The starting design was a nanobody set against a largely helical face of a muconolactone isomerase domain-containing protein from Hymenobacter, using its three CDR loops and part of its framework.

Target sequence: MTLRLPEYFDEGFMALIPAHRTFVNQLMEEGAVEVYAISADRSRGWITMNGASSEEVRAVVELLPLYRYFRQVEIDELFLFDSTASRFPRISLN

Starting nanobody: QVQLVETGGGLVQAGGSLRLSCAASGNISRFDVLGWYRQAPGKQRELVAAILPGDFTLYADSVQGRFTISRDNAKNAVYLQMNSLTPEDTAVYFCNARKFGYRTGGRMLSYWGQGTQVTVSS

A model of the two together, with the target as the first chain:
């Protein structure tokens, strides 16, 4: 999933950050979220999620406390996902 | 598997109150998210309220301040108190429970009730 964040973070946004981080941390511990990243200027976000369907992923996205502030949300199925934060041993190419 | 059964629906006049109950056949404390959804005729099902990890409650904007979600782990029940009802709240209300599978390929386990009709007359 890719998303845009609002230009300014008001008091309502800031108040939801703890609940949002708690839920994301739980999702990462359960393996539903693999990557959670925010751009340095805090204008963009990327969340890589595991789900059996796009419907499951959308249901989780709608439960995120900050979802009401997300703009231009795009959800794409990935053909390839590879990460050095390995859940599996890396394989040598030699 | 867990069965969810909603009760408490019915016909109520605008401005009235109604309390929905959801009885679970199993231990609700093991779920990560408990929630209420609704579907009005000709509309897609929408989130109404949820209880997230850490007992954080989340509400749709349209019901904020009027509806309260709660749970009773000892009774394996989830509740939705609905106050100041309007005809726009007319819908079938569904109870939902979700568990995120650790290391199961990221599958979310989701359980739904059959729904209970709420009709608000003007």
């Amino acid at each position: 999933m890719t998303l845009r964040l609002p230009e300014y973070f008001d008091e309502g946004f800031m108040a939801l950050i703890p609940a949002h981080r708690t839920f994301v941390n739980q999702l990462m511990e359960e393996g539903a979220v693999e990557v959670y990243a925010i751009s340095a200027d805090r204008s963009r976000g990327w969340i890589t999620m595991n789900g059996a369907s796009s419907e499951e992923v959308r249901a989780v996205v709608e439960l995120l406390p900050l979802y009401r502030y997300f703009r231009q949300v795009e959800i794409d199925e990935l053909f390839l996902f590879d990460s050095t934060a390995s859940r599996f041993p890396r394989i040598s190419l030699n | 598997q867990v069965q969810l059964v909603e009760t408490g629906g019915g016909l109520v006049q605008a401005g009235g109150s109604l309390r929905l109950s959801c009885a679970a056949s199993g231990n609700i404390s093991r779920f990560d998210v408990l929630g209420w959804y609704r579907q009005a005729p000709g509309k897609q099902r929408e989130l109404v309220a949820a209880i997230l990890p850490g007992d954080f409650t989340l509400y749709a904007d349209s019901v904020q301040g009027r509806f309260t979600i709660s749970r009773d782990n000892a009774k394996n029940a989830v509740y939705l108190q609905m106050n100041s009802l309007t005809p726009e709240d007319t819908a079938v209300y569904f109870c939902n429970a979700r568990k995120f599978g650790y290391r199961t390929g990221g599958r979310m386990l989701s359980y739904w009730g059959q729904g209970t009709q709420v009709t608000v007359s003007s």

Residues are numbered sequentially along each chain, not by an antibody scheme. The target offered a hydrophobic patch around Phe23, Leu63 and Pro65, covered by the binder's Val33, Leu47, Leu52, Pro53, Phe56 and Leu58. From CDR3, Phe100 and Tyr102 lay against the target near Glu30, while Arg107 and Met108 reached its Ala52 and Glu56. The binder's Asp61 formed a salt bridge with target Arg68.

All structures and changes in binding described here came from computation, and none was checked by experiment. Each trial made one or more swaps in the parent, the best nanobody up to that point, and was compared with it.

The first trial, Val33→Ile/Pro53→Ile/Leu58→Glu, was predicted to be severely damaging. These CDR1 and CDR2 positions had covered the target's Phe23, Gln26 and Leu63, and the variant could not be placed reliably. A carboxylate against Leu63 may have been costly, but the three swaps could not be separated.

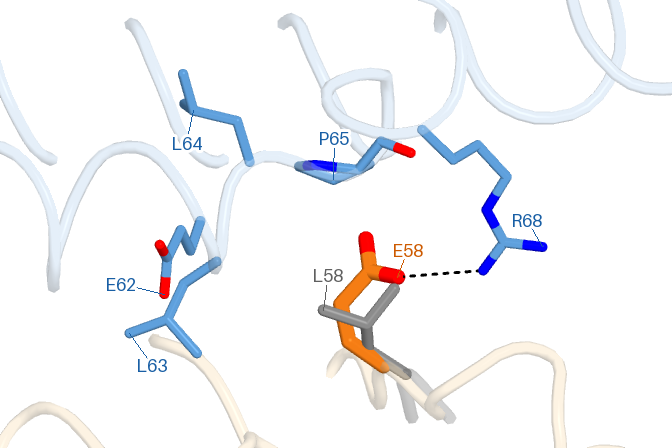
Leu58→Glu near target Leu63, Pro65 and Arg68, with the old side chain gray, the new one orange and target residues blue. Dashes in these pictures mark polar contacts in a single prediction; the description keeps to bonds found in a majority of the models.

Phe100→Ile, in CDR3, left predicted affinity about the same. The ring had contacted the target's Phe23, Leu27, Glu30 and Val60, and isoleucine kept all but Val60. A smaller hydrophobic group apparently sufficed, but the parent was retained.

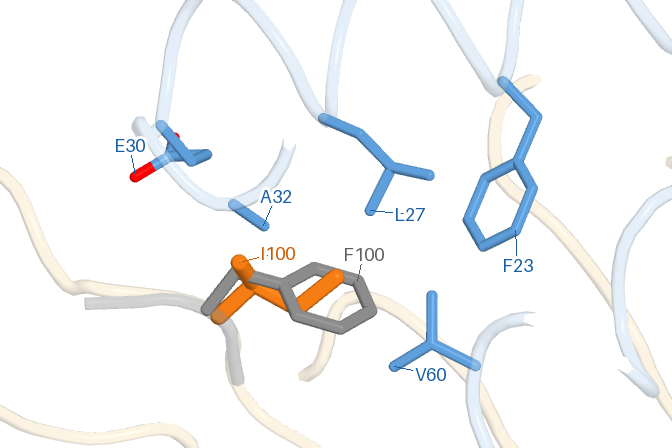
Phe100→Ile among target Phe23, Leu27, Glu30 and Val60.

With Val33→Met/Arg98→Thr/Phe100→Asn, predicted affinity was far lower, and no dependable complex emerged. Arg98 had only grazed the target's Ala59 and Leu63, whereas the other two residues lay on the hydrophobic patch. A polar amide seems a poor substitute for the Phe100 ring, although the longer residue at 33 could also have interfered.

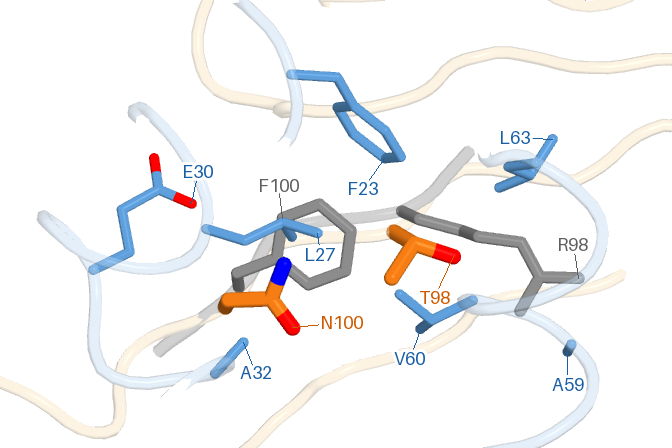
Phe100→Asn and Arg98→Thr near target Phe23, Leu27, Ala59 and Leu63.

Lys99→Arg was predicted to be tolerated, with no gain. The swap preserved a positive charge in CDR3, and neither side chain made a lasting contact with the target.

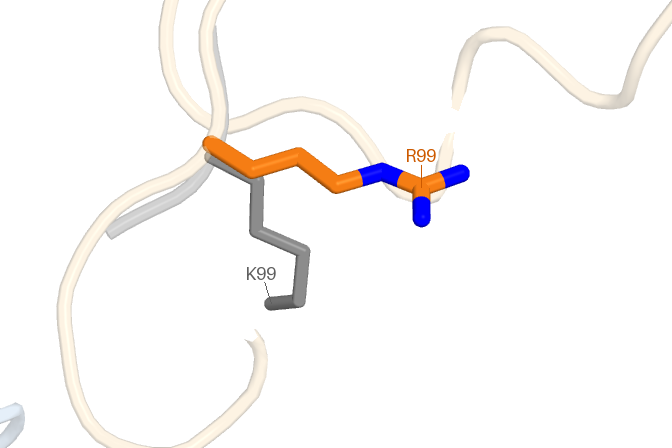
Lys99→Arg, with no target residue near enough to show.

Predicted affinity was essentially unchanged by Gly106→Ser. This CDR3 position stayed clear of the target. Elsewhere, the binder's Tyr102 gained a hydrogen bond to target Glu56, but that was not enough to displace the parent.

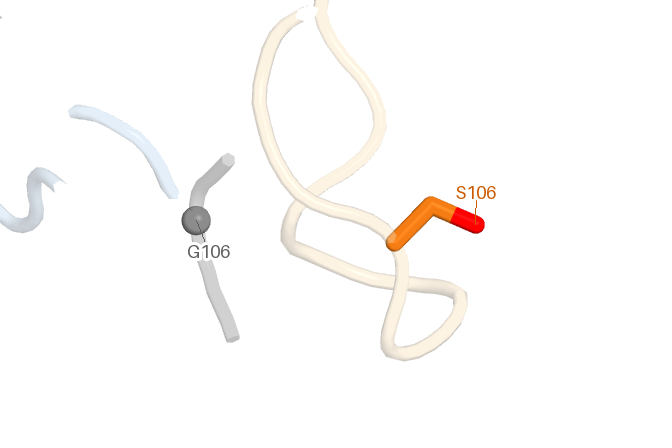
Gly106→Ser, with the old binder overlaid on the new pose and no target residue in range.

Arg103→Trp, also in CDR3, was predicted to be neutral. Arginine had just brushed the target's Glu30, and tryptophan found no stable partner. A large hydrophobic ring presumably offers little without a surface to cover.

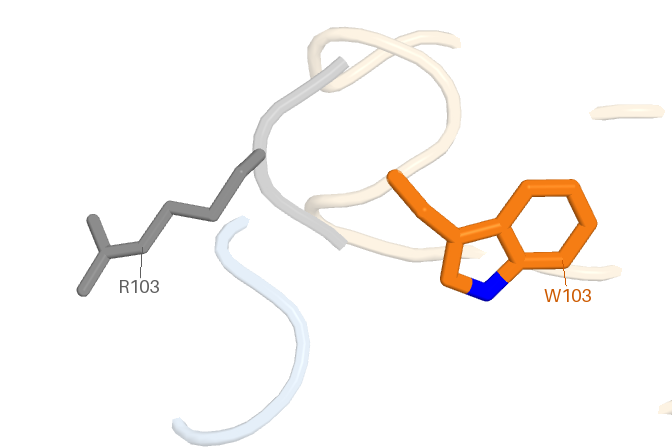
Arg103→Trp, with the old binder superimposed on the new pose and no target residue close by.

In CDR2, Leu52→Ile was predicted to be tolerated. Isoleucine kept the target's Phe23 and Pro65 but let go of Leu63. Among its binder neighbors, Leu58 picked up target Pro65 and Val33 lost target Phe23, so the packing seemed redistributed rather than improved.

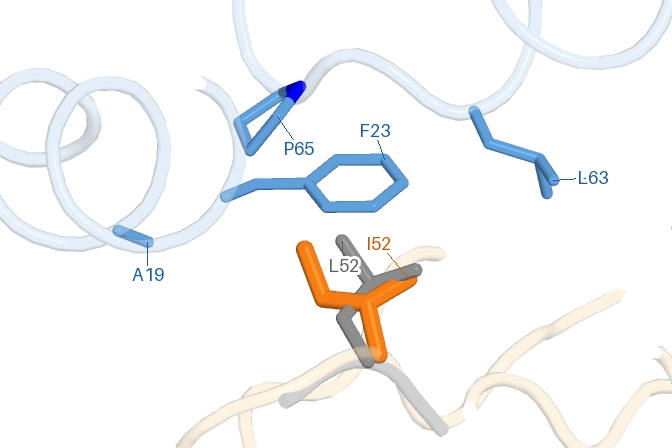
Leu52→Ile beside target Phe23, Leu63 and Pro65.

Asp32→Trp made little difference to predicted affinity. This CDR1 aspartate had hydrogen-bonded to the target's Gln26 while sitting near the like charge of its Glu30. Tryptophan engaged neither, so losing the bond and relieving the repulsion may have roughly canceled.

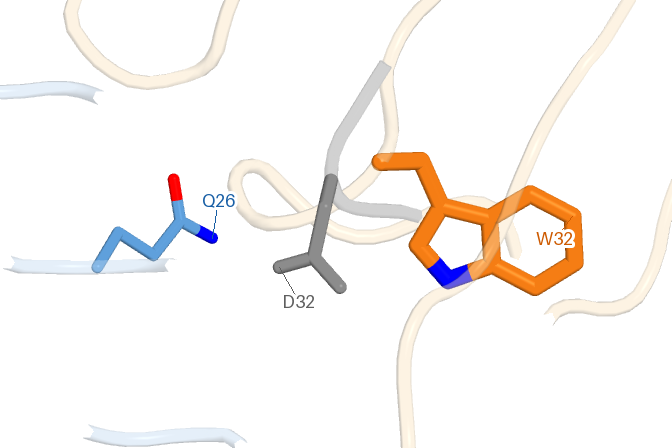
Asp32→Trp next to target Gln26.

Leu58→Met also left predicted affinity level. Methionine rested on the target's Leu63 just as leucine had, consistent with a flexible aliphatic chain doing the same job. The starting design remained the parent.

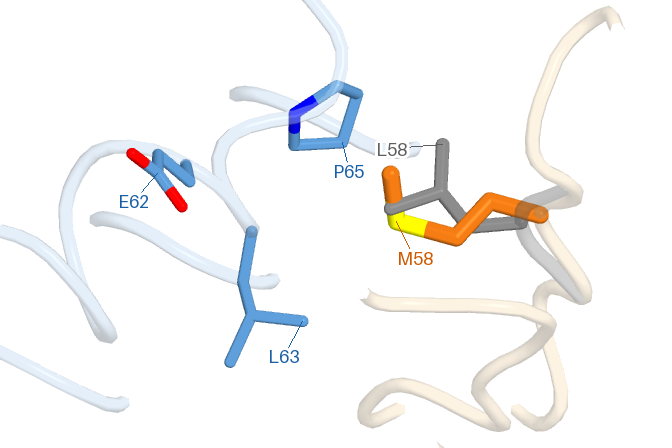
Leu58→Met near target Glu62, Leu63 and Pro65.

For Val33→Ile/Thr57→Arg/Thr104→Val, predicted affinity was higher, and the variant became the parent. Only position 33 touched the target, with isoleucine contacting Phe23 and Leu63 as valine had. Its extra carbon may have filled that space better, but no swap was tested alone. The binder's Asp32 lost both its bond to target Gln26 and its proximity to Glu30, and binder Phe100 slipped off target Phe23. Evidently isoleucine at 33 was not in itself enough to explain the first trial's collapse.

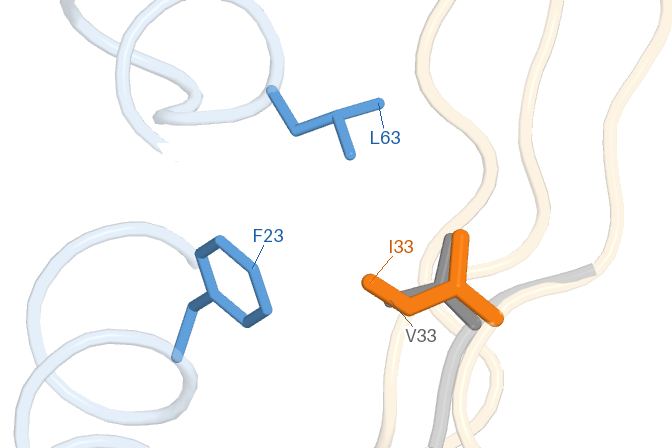
Val33→Ile against target Phe23 and Leu63.

Leu58→Phe was predicted to be highly damaging. Leucine had rested on the target's Leu63, whereas the ring contacted Pro65 instead. Since methionine had been accepted, this site probably needed a pliable aliphatic shape, and hydrophobicity alone was insufficient.

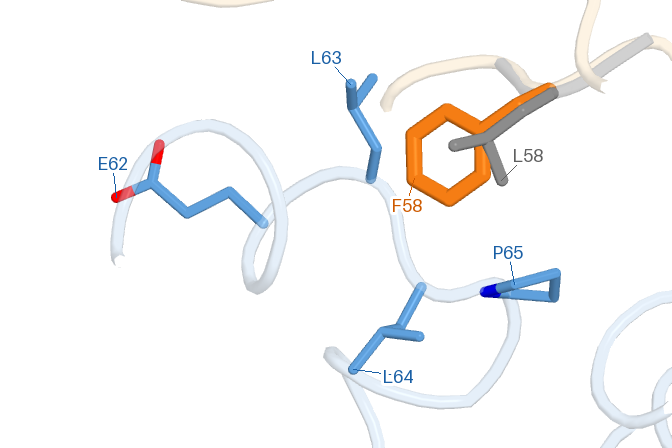
Leu58→Phe beside target Leu63 and Pro65.

Pro53→Val was predicted to be advantageous and was carried forward. Valine retained proline's contacts with the target's Phe23 and Gln26 and added Thr22, while binder Asp32 recovered its hydrogen bond to Gln26. A compact branched side chain seemed to suit this helix surface, and removing proline may also have let CDR2 settle differently.

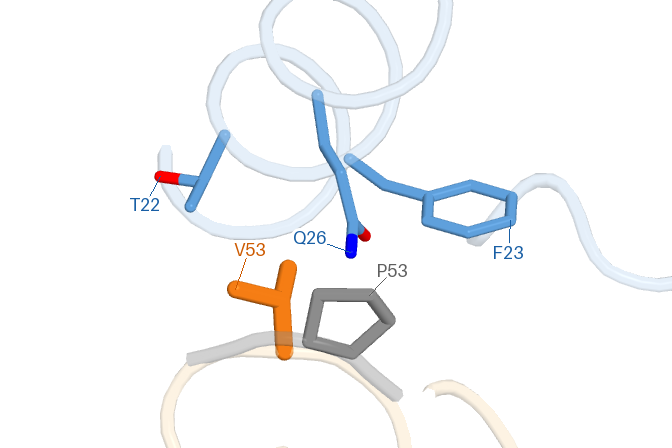
Pro53→Val against target Thr22, Phe23 and Gln26.

After Tyr59→Ser, predicted affinity was about the same. This CDR2 tyrosine had made no persistent contact. In the variant, the backbone at 59 and binder Gln64 both hydrogen-bonded to target Arg68. Such peripheral bonds compete with water, which may explain why they brought no gain, and the swap was not kept.

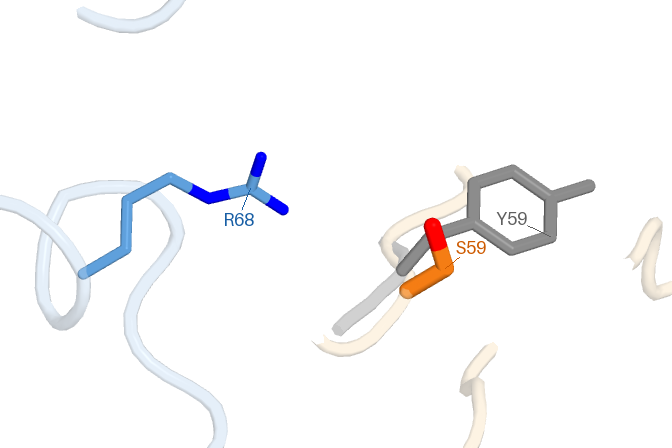
Tyr59→Ser near target Arg68.

Gly101→Ala gave higher predicted affinity and yielded a new parent. Neither residue held a contact with the target, so contacts did not explain the gain. Alanine restricts the backbone more than glycine and may have steadied CDR3 between the binder's Phe100 and Tyr102.

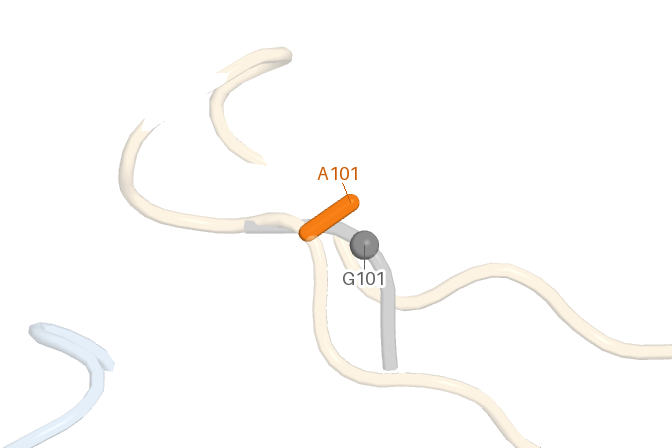
Gly101→Ala, with no target residue within drawing range.

Ile33→Leu/Arg103→Pro/Met108→Ile was predicted to be very damaging, leaving no trustworthy binding pose. In the parent, Ile33 covered the target's Phe23 and Leu63, Arg103 hydrogen-bonded to its Glu29 backbone, and Met108 contacted its Glu56 and Val60, with a backbone bond to Glu56. Proline might have distorted CDR3, but any of the swaps could have contributed.

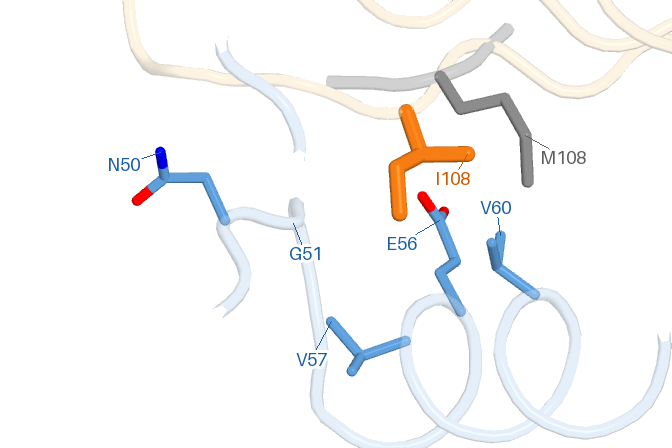
Met108→Ile near target Glu56, Val57 and Val60.

Predicted affinity was lower for Val53→Ala/Arg98→Lys/Arg107→Lys. Alanine gave up the target's Thr22 and Phe23 and scarcely reached Gln26. Lys98 settled against target Leu63, Lys107 kept arginine's contact with target Ala52, and binder Tyr102 lost its bond to target Glu56. The lost packing at 53 was a plausible cause, though it was not isolated.

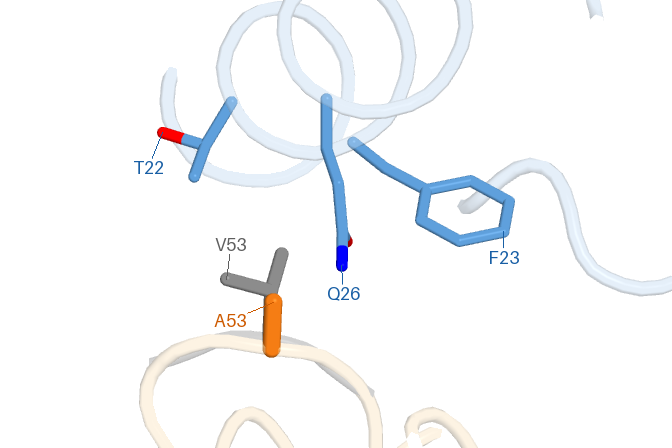
Val53→Ala beside target Thr22, Phe23 and Gln26.

Arg98→Ser/Phe100→Trp/Met108→Lys was likewise predicted to be damaging. Tryptophan kept the target's Leu27 but traded Phe23, Gln26 and Glu30 for Ala32, Val60 and Leu63. Lys108 stayed against target Glu56 but lost Val60 and the backbone bond, and Ser98 had no partner. Binder Lys99 gained a salt bridge with target Glu30, while Asp32 lost its bond to target Gln26. The new ion pair apparently could not offset the combined disturbance.

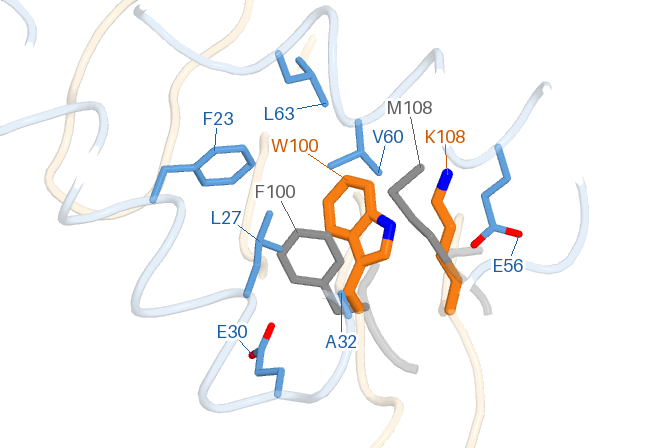
Phe100→Trp and Met108→Lys near target Phe23, Leu27, Glu56, Val60 and Leu63.

With Leu52→Tyr, predicted affinity was much lower. Tyrosine kept the target's Phe23 and Pro65, contacted Leu63 and hydrogen-bonded to its backbone. However, the binder's Leu47 and Leu58 both lost Leu63, which Arg98 and Met108 now touched, and binder Tyr102 lost target Gly31. The bulky ring seemed to win its own contacts by dislodging its neighbors.

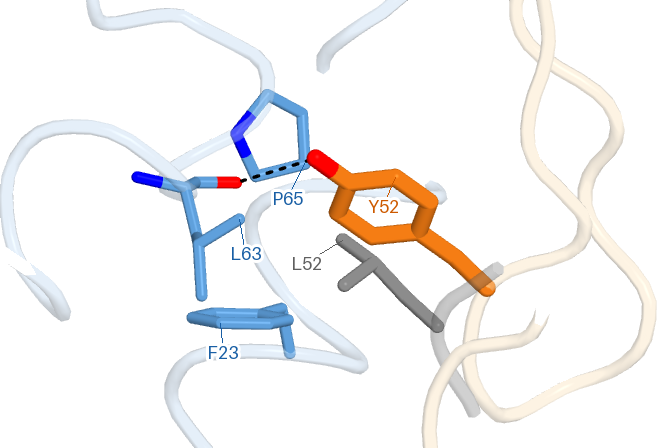
Leu52→Tyr among target Phe23, Leu63 and Pro65.

The best design therefore carried Val33→Ile/Pro53→Val/Thr57→Arg/Gly101→Ala/Thr104→Val. Its predicted affinity was far higher than that of the start, and its interface was modeled with confidence.

Final nanobody: QVQLVETGGGLVQAGGSLRLSCAASGNISRFDILGWYRQAPGKQRELVAAILVGDFRLYADSVQGRFTISRDNAKNAVYLQMNSLTPEDTAVYFCNARKFAYRVGGRMLSYWGQGTQVTVSS

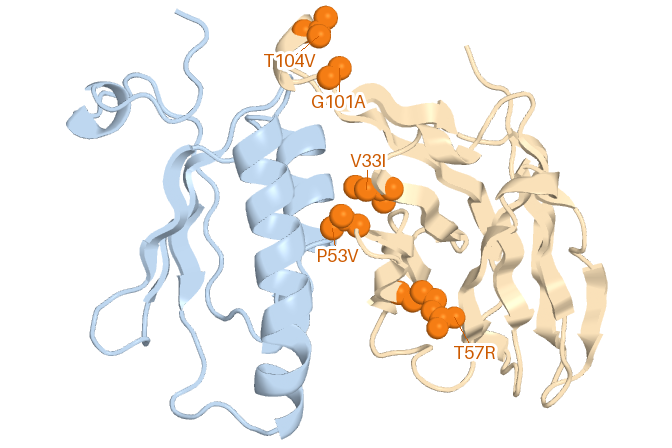
The final complex, with the target pale blue, the binder pale orange and side chains that differ from the start as orange spheres.

For this target, the predictions favored closely fitted hydrophobic cover of Phe23, Leu63 and Pro65. On the binder, that meant isoleucine at 33, valine at 53, leucine or isoleucine at 52 and leucine or methionine at 58, supported by Leu47 and by Phe56, which reached target Leu16 and Ala19. Position 100 suited phenylalanine or isoleucine against target Leu27, and alanine was preferred to glycine at 101. The best model also retained binder Tyr102 and Met108 around target Glu56, and binder Asp61 paired with target Arg68, though their individual importance was not established.

The predictions argued most clearly against aromatic rings at binder positions 52 and 58. Glutamate at 58, alanine at 53, asparagine or tryptophan at 100 and replacements for Met108 were also suspect, but appeared only in combinations. Extra hydrogen bonds at the rim brought no predicted gain by themselves, so the fit of the hydrophobic center deserved attention first.